Engineer: The target is a phage protein, with this sequence: MFILKHGSREDKPFLMSVAISVTGIDVSYSDERKAMRFISRAVALQVGKALRVSFGNFYPVEVKG

The starting design is an 87-residue minibinder: MSEKKLSIATKKFKKNYKSLRIFIKRLLRAFISEGLLSSPSTDIDAEAEEAFKQMQSMPGFFDFNSKEIKKIIKEILKEILKEIKNQ

Here is the predicted structure of the unmutated complex.
């Protein structure tokens, strides 16, 4: 499983949620335990790239579970 | 909707819609590349429903406007299918 670490956040540095609607995209952040899980590095990477313009850089990190 | 003399709210909506389309297209391409989404050649409605289900299965995705998001998914799947057929 993979999670996304934000490149510049020191507190709660992981992506926890992505809310999408016709009015836009919003995100929330957490520690590693509550971080959003992705089944593959490729999916995590593409989500991070899509969020980069609005929310900054994200890096995929492999985790167990 | 006229694009002449666009209000601030209308300009923000168009920017957010463009960002949403980019996000969905990147996600759908990743699903197909990873084998998480099949690519039937002619049944766009079924493909869009499967893609929507796959997106909703990701923990941490919240609160879609299901009708409008599915419409966007259909449009993007048509684009991707056309790109694949042109390879």
């Amino acid at each position: 499983m993979f999670i996304l670490k934000h490149g510049s956040r020191e507190d709660k540095p992981f992506l926890m949620s992505v809310a999408i609607s016709v009015t836009g995209i919003d995100v929330s952040y957490s520690d590693e335990r509550k971080a959003m899980r992705f089944i593959s590095r490729a999916v995590a990477l593409q989500v991070g790239k899509a969020l980069r313009v609005s929310f900054g850089n994200f890096y995929p990190v492999e985790v167990k579970g | 909707m006229s694009e002449k003399k666009l209000s601030i709210a209308t300009k923000k909506f168009k920017k957010n819609y463009k960002s949403l389309r980019i996000f969905i297209k990147r996600l759908l391409r990743a699903f197909i590349s990873e084998g998480l989404l099949s690519s039937p050649s002619t049944d766009i409605d079924a493909e869009a429903e499967e893609a929507f289900k796959q997106m909703q299965s990701m923990p941490g995705f919240f609160d879609f406007n299901s009708k409008e998001i599915k419409k966007i998914i259909k449009e993007i799947l048509k684009e991707i299918l056309k790109e694949i057929k042109n390879q």

How does it sit?

Analyst: The structures and outcomes here are all computed predictions, not measurements. The binder's first helix lies against a target helix, with binder Phe23 among the target's Val18, Ile20, Ile25, Ala50 and Leu51. A short binder strand and its adjoining loop also form backbone hydrogen bonds with target Val18.

Engineer: For the first step, does glutamine in place of Ala30 cost us any binding?

Analyst: Yes, binding is predicted to drop. This first-helix position keeps its contacts with target Val43 and Gln46 and adds Ala42. Other contacts form along the helix, but some are lost, including binder Phe23's with target Leu51. The longer side chain may shift how the helix sits.

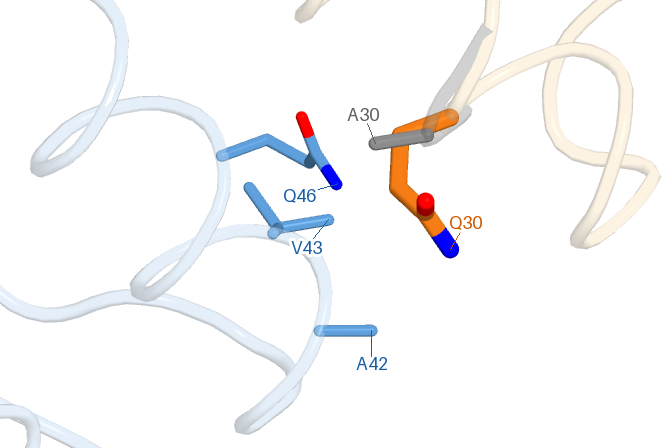
Glutamine in place of Ala30 near target Ala42, Val43 and Gln46, with the old side chain gray, the new one orange and target residues blue. The close-ups each come from a single predicted structure, whose polar contacts are dashed; the text goes by what most predictions agree on, which may be fewer bonds.

Engineer: Is glycine in place of Pro59 likely to make the binder stickier?

Analyst: No, likely less sticky, and no reliable pose emerges. This loop proline only grazes target Met36 and Arg37, so its value may lie in stiffening the approach to the binder's strand.

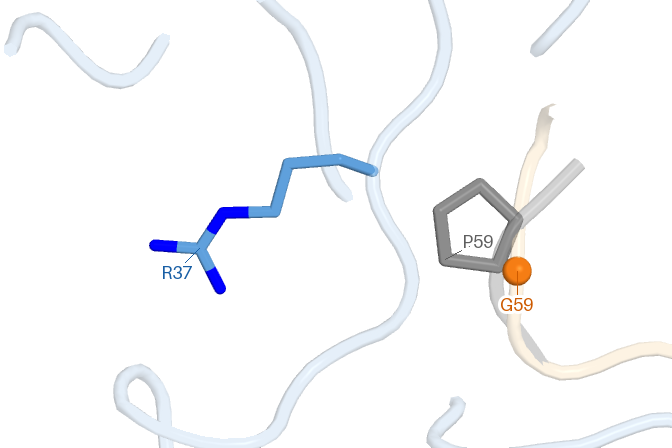
Glycine in place of Pro59, with target Arg37.

Engineer: Do valine in place of Arg26 and tyrosine in place of Phe31 make it stickier?

Analyst: No, it is predicted to be less sticky, with its placement uncertain. In the first helix, Arg26 hydrogen-bonds to target Gln46 and lies against Lys49 and Ala50, while Phe31 meets target Val43. Valine cannot supply that bond, and tyrosine adds a polar group to a greasy contact. Either could be responsible.

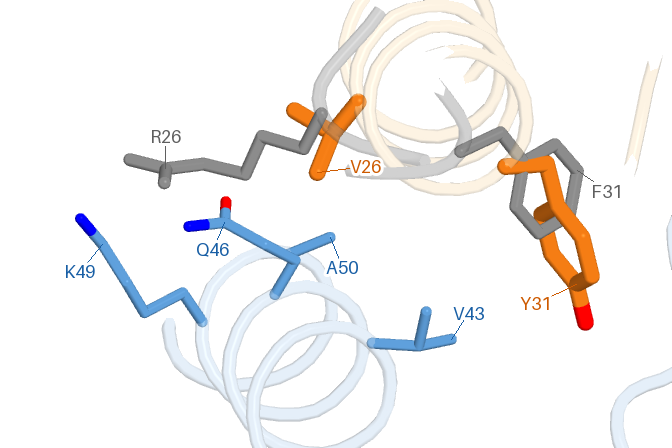
Valine in place of Arg26 and tyrosine in place of Phe31, with target Val43, Gln46, Lys49 and Ala50.

Engineer: Does lysine in place of Ser19 weaken or strengthen the association?

Analyst: It strengthens it in the prediction, and joins the running best. The first-helix serine merely brushes target Ile25, whereas lysine hydrogen-bonds to target Ser54. Its long reach probably suits that polar partner.

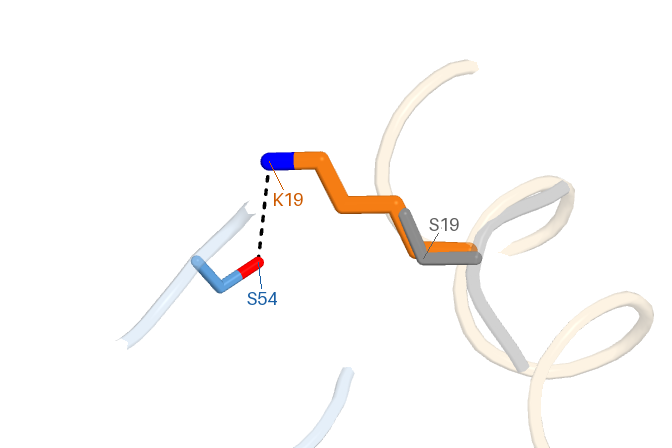
Lysine in place of Ser19, with target Ser54.

Engineer: If we swap in asparagine in place of Ile22, does the binder hold on any differently?

Analyst: Yes, it is expected to hold better, so this is carried forward too. Isoleucine at this first-helix position has no consistent target contact, and asparagine only skims target Ala50, so the contacts don't explain the gain.

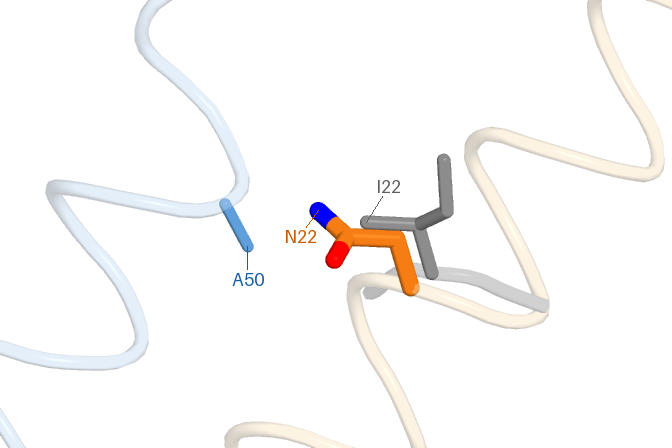
Asparagine in place of Ile22, with target Ala50.

Engineer: Tryptophan in place of Phe23 would impair recognition of the target. True?

Analyst: True, predicted recognition suffers badly, and no dependable pose remains. In the running best, this first-helix ring nestles among target Val18, Ile20, Ile25, Val47, Ala50 and Leu51. That hydrophobic pocket probably lacks room for tryptophan's double ring.

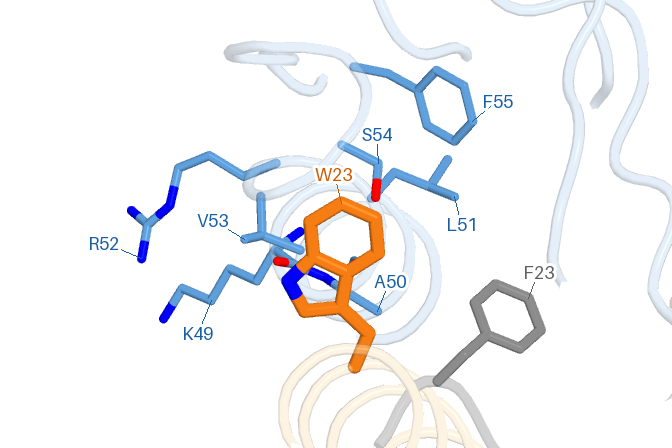
Tryptophan in place of Phe23, laid onto the earlier design's pose, with target Lys49 through Phe55.

Engineer: Does methionine in place of Phe61 cost us anything?

Analyst: Yes, a great deal of predicted binding. This strand position keeps its contact with target Ile20 and gains Val18, but binder Lys19, Phe62 and Asp63 lose contacts with target Val53, Ala19 and Ile20, respectively. Flexible methionine may support the strand less firmly.

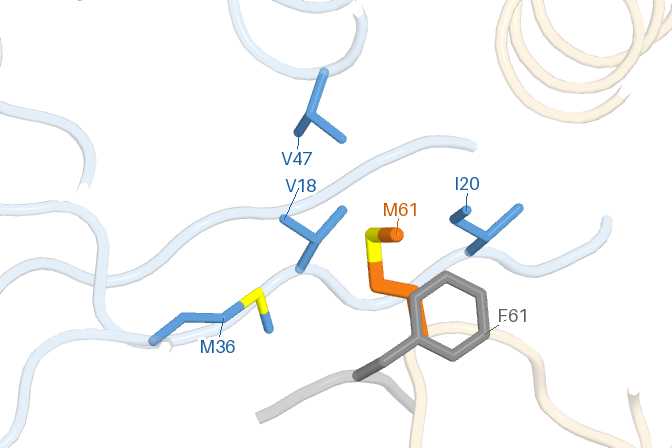
Methionine in place of Phe61, with target Val18, Ile20, Met36 and Val47.

Engineer: Are phenylalanines in place of Asn16 and Leu36 likely to make it stickier?

Analyst: No, likely far less sticky, without a credible pose. Asn16, in the first helix, hydrogen-bonds to the backbone of target Thr23, which a phenylalanine side chain cannot do. Leu36, in a loop, rests on target Ile39, where a ring might crowd. Their effects can't be separated.

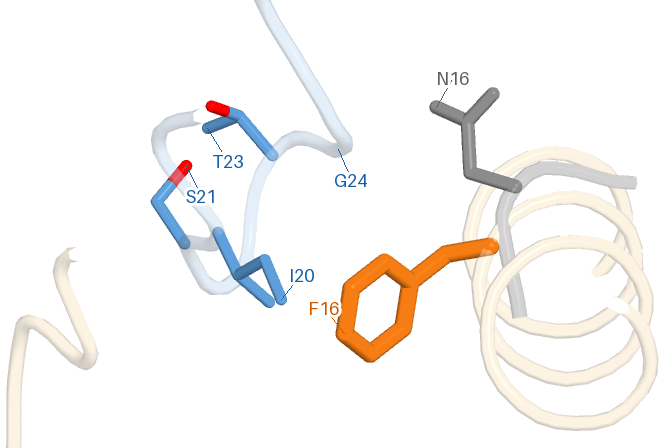
Phenylalanine in place of Asn16, with target Ile20, Ser21, Thr23 and Gly24.

Engineer: Does glycine in place of Pro59 make the present running best stickier?

Analyst: No, it is predicted to be much less sticky, again with no settled placement. The proline hardly reaches target Met36, so loop rigidity remains the plausible explanation.

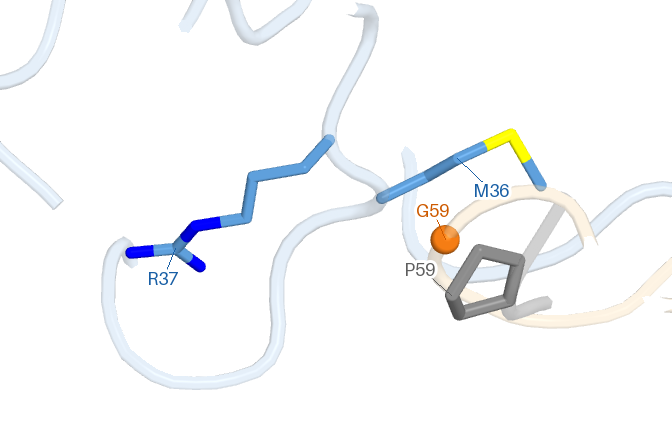
Glycine in place of Pro59, with target Met36 and Arg37.

Engineer: Do alanine in place of Leu20 and methionine in place of Phe61 weaken or strengthen the association?

Analyst: They weaken it sharply in the prediction, leaving the pose unresolved. First-helix Leu20 touches target Ile20 and Val22, and Phe61 also meets that isoleucine. Alanine may leave a gap, but methionine alone already does heavy damage, so alanine's share is unknown.

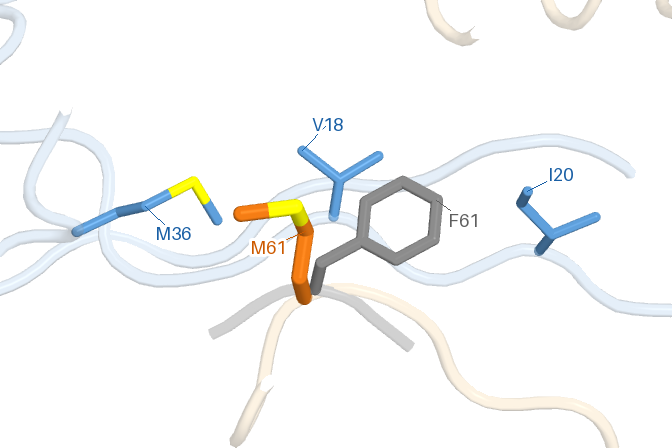
Methionine in place of Phe61, with target Val18, Ile20 and Met36.

Engineer: With aspartate in place of Asn16 and methionine in place of Phe64, does it hold on any differently?

Analyst: Yes, it is expected to lose some hold. Aspartate lacks asparagine's hydrogen-bond donor, and only grazes target Thr23 and Gly24. In the loop after the binder's strand, methionine keeps the backbone bond to target Ile20 but trades contact with Ala19 for Ser21. Either substitution may contribute.

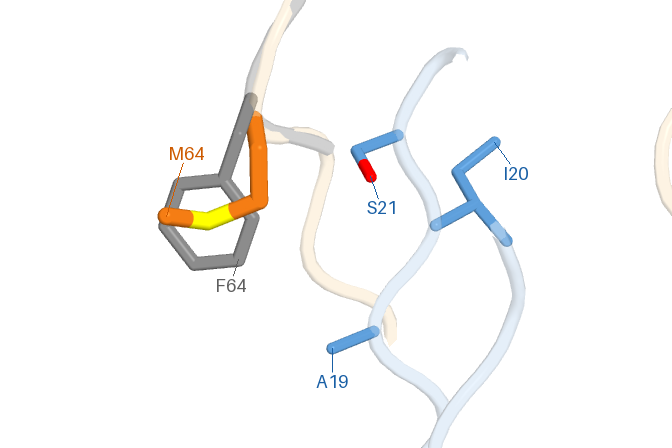
Methionine in place of Phe64, with target Ala19, Ile20 and Ser21.

Engineer: Valine in place of Asn22, with tyrosine in place of Glu34, would impair recognition. True?

Analyst: True, predicted recognition falls steeply, and no convincing pose appears. Both sit in the first helix, Asn22 just reaching target Ala50 and Glu34 lying against target Ser40 and Ala42. Valine resembles the earlier isoleucine, and tyrosine may be too bulky, but neither is isolated.

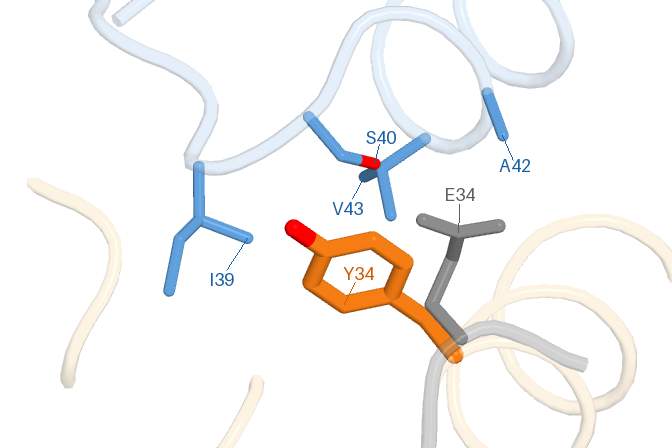
Tyrosine in place of Glu34, with target Ile39, Ser40, Ala42 and Val43.

Engineer: Does proline in place of Lys67 cost us any binding?

Analyst: Yes, the predicted loss is large, though neither residue steadily contacts the target. Proline may distort the binder's third helix and the nearby strand. Binder Phe61 moves from target Ile20 to Met36, and binder Phe62 loses its backbone bond to that isoleucine.

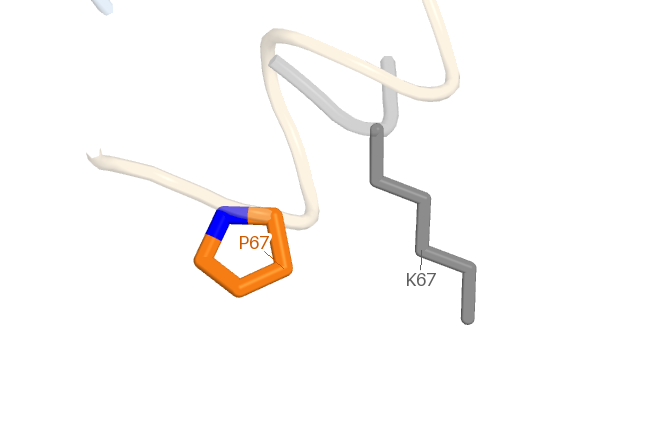
Proline in place of Lys67, with no target residue close enough to draw.

Engineer: Are leucines in place of Asn16 and Phe64 likely to make it stickier?

Analyst: No, likely much less sticky, and the placement is unreliable. Leucine cannot make Asn16's bond to target Thr23, and may fit target Ala19 less well than Phe64 does. Every Asn16 replacement so far removes its side-chain donor, but each comes with another substitution.

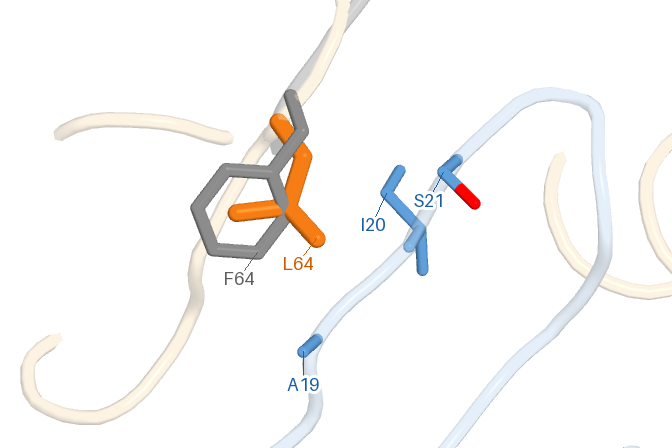
Leucine in place of Phe64, with target Ala19, Ile20 and Ser21.

Engineer: Does valine in place of Phe62 make it stickier?

Analyst: No, less sticky by prediction. This strand position keeps its backbone bonds to target Val18 and Ile20 and its contact with Ala19, but loses Ser17. Binder Phe64 also loses its backbone bond to target Ile20. The broad ring may help steady the strand pairing.

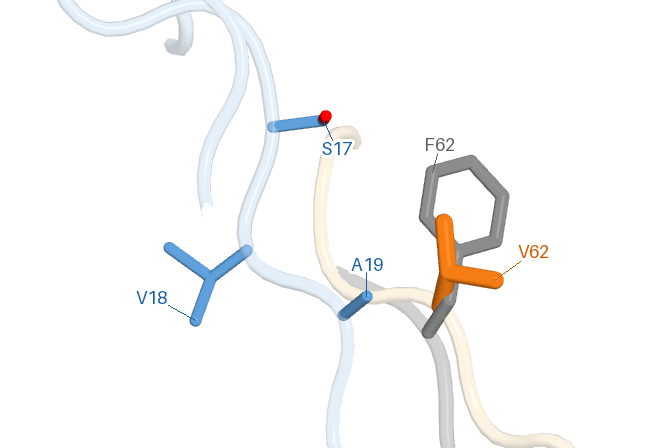
Valine in place of Phe62, with target Ser17, Val18 and Ala19.

Engineer: Do isoleucine in place of Phe13 and leucine in place of Phe61 weaken or strengthen the association?

Analyst: They are predicted to strengthen it, and both are kept. First-helix position 13 gives up a faint contact with target Val22, and binder Met58 loses target Met36. Leu61 meets target Val18 as well as Ile20. Methionine does that too and fares badly, so leucine's branched shape may matter, or the gain may come from Ile13.

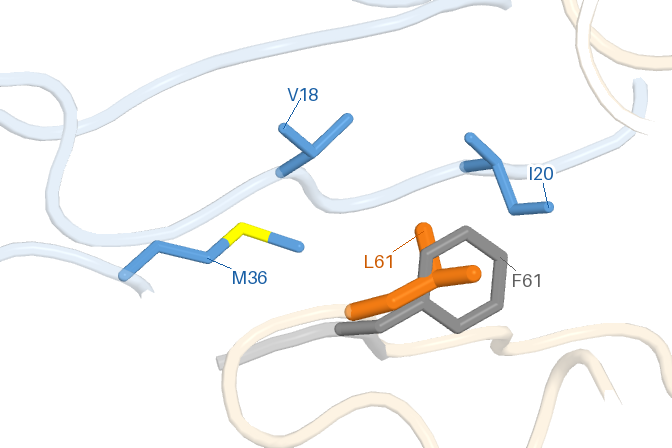
Leucine in place of Phe61, with target Val18, Ile20 and Met36.

Engineer: Which design is best overall?

Analyst: The one carrying Ile13, Lys19, Asn22 and Leu61. It has a confidently modelled interface and is predicted to bind far better than the start.

Its sequence is: MSEKKLSIATKKIKKNYKKLRNFIKRLLRAFISEGLLSSPSTDIDAEAEEAFKQMQSMPGLFDFNSKEIKKIIKEILKEILKEIKNQ

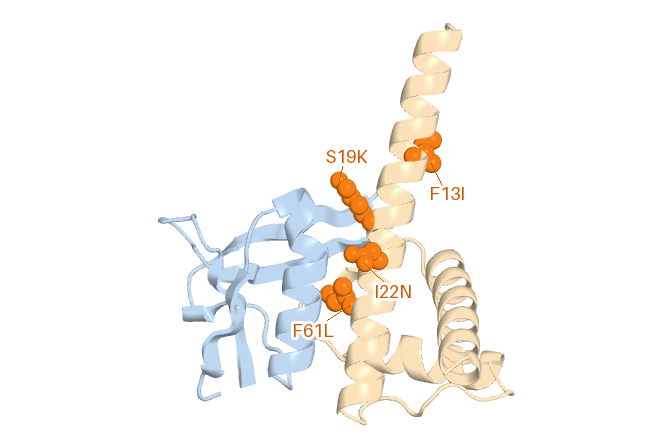
The final complex, with the target pale blue, the binder pale orange and side chains that differ from the start as orange spheres.

Engineer: What does this target want from a binder?

Analyst: The predictions favor phenylalanine at binder position 23 for the hydrophobic pocket, and a strand paired with target Val18 and Ile20, carrying Leu61 (seen only with Ile13) and Phe62. Around that core they favor Lys19 reaching target Ser54, polar Asn22 and small Ala30. Asn16 and Arg26, bonding to target Thr23 and Gln46, look worth keeping, though neither is changed alone. The predictions argue against tryptophan at 23, methionine at 61, valine at 62, and substitutions that may unsettle the backbone near the strand, such as glycine at 59 or proline at 67.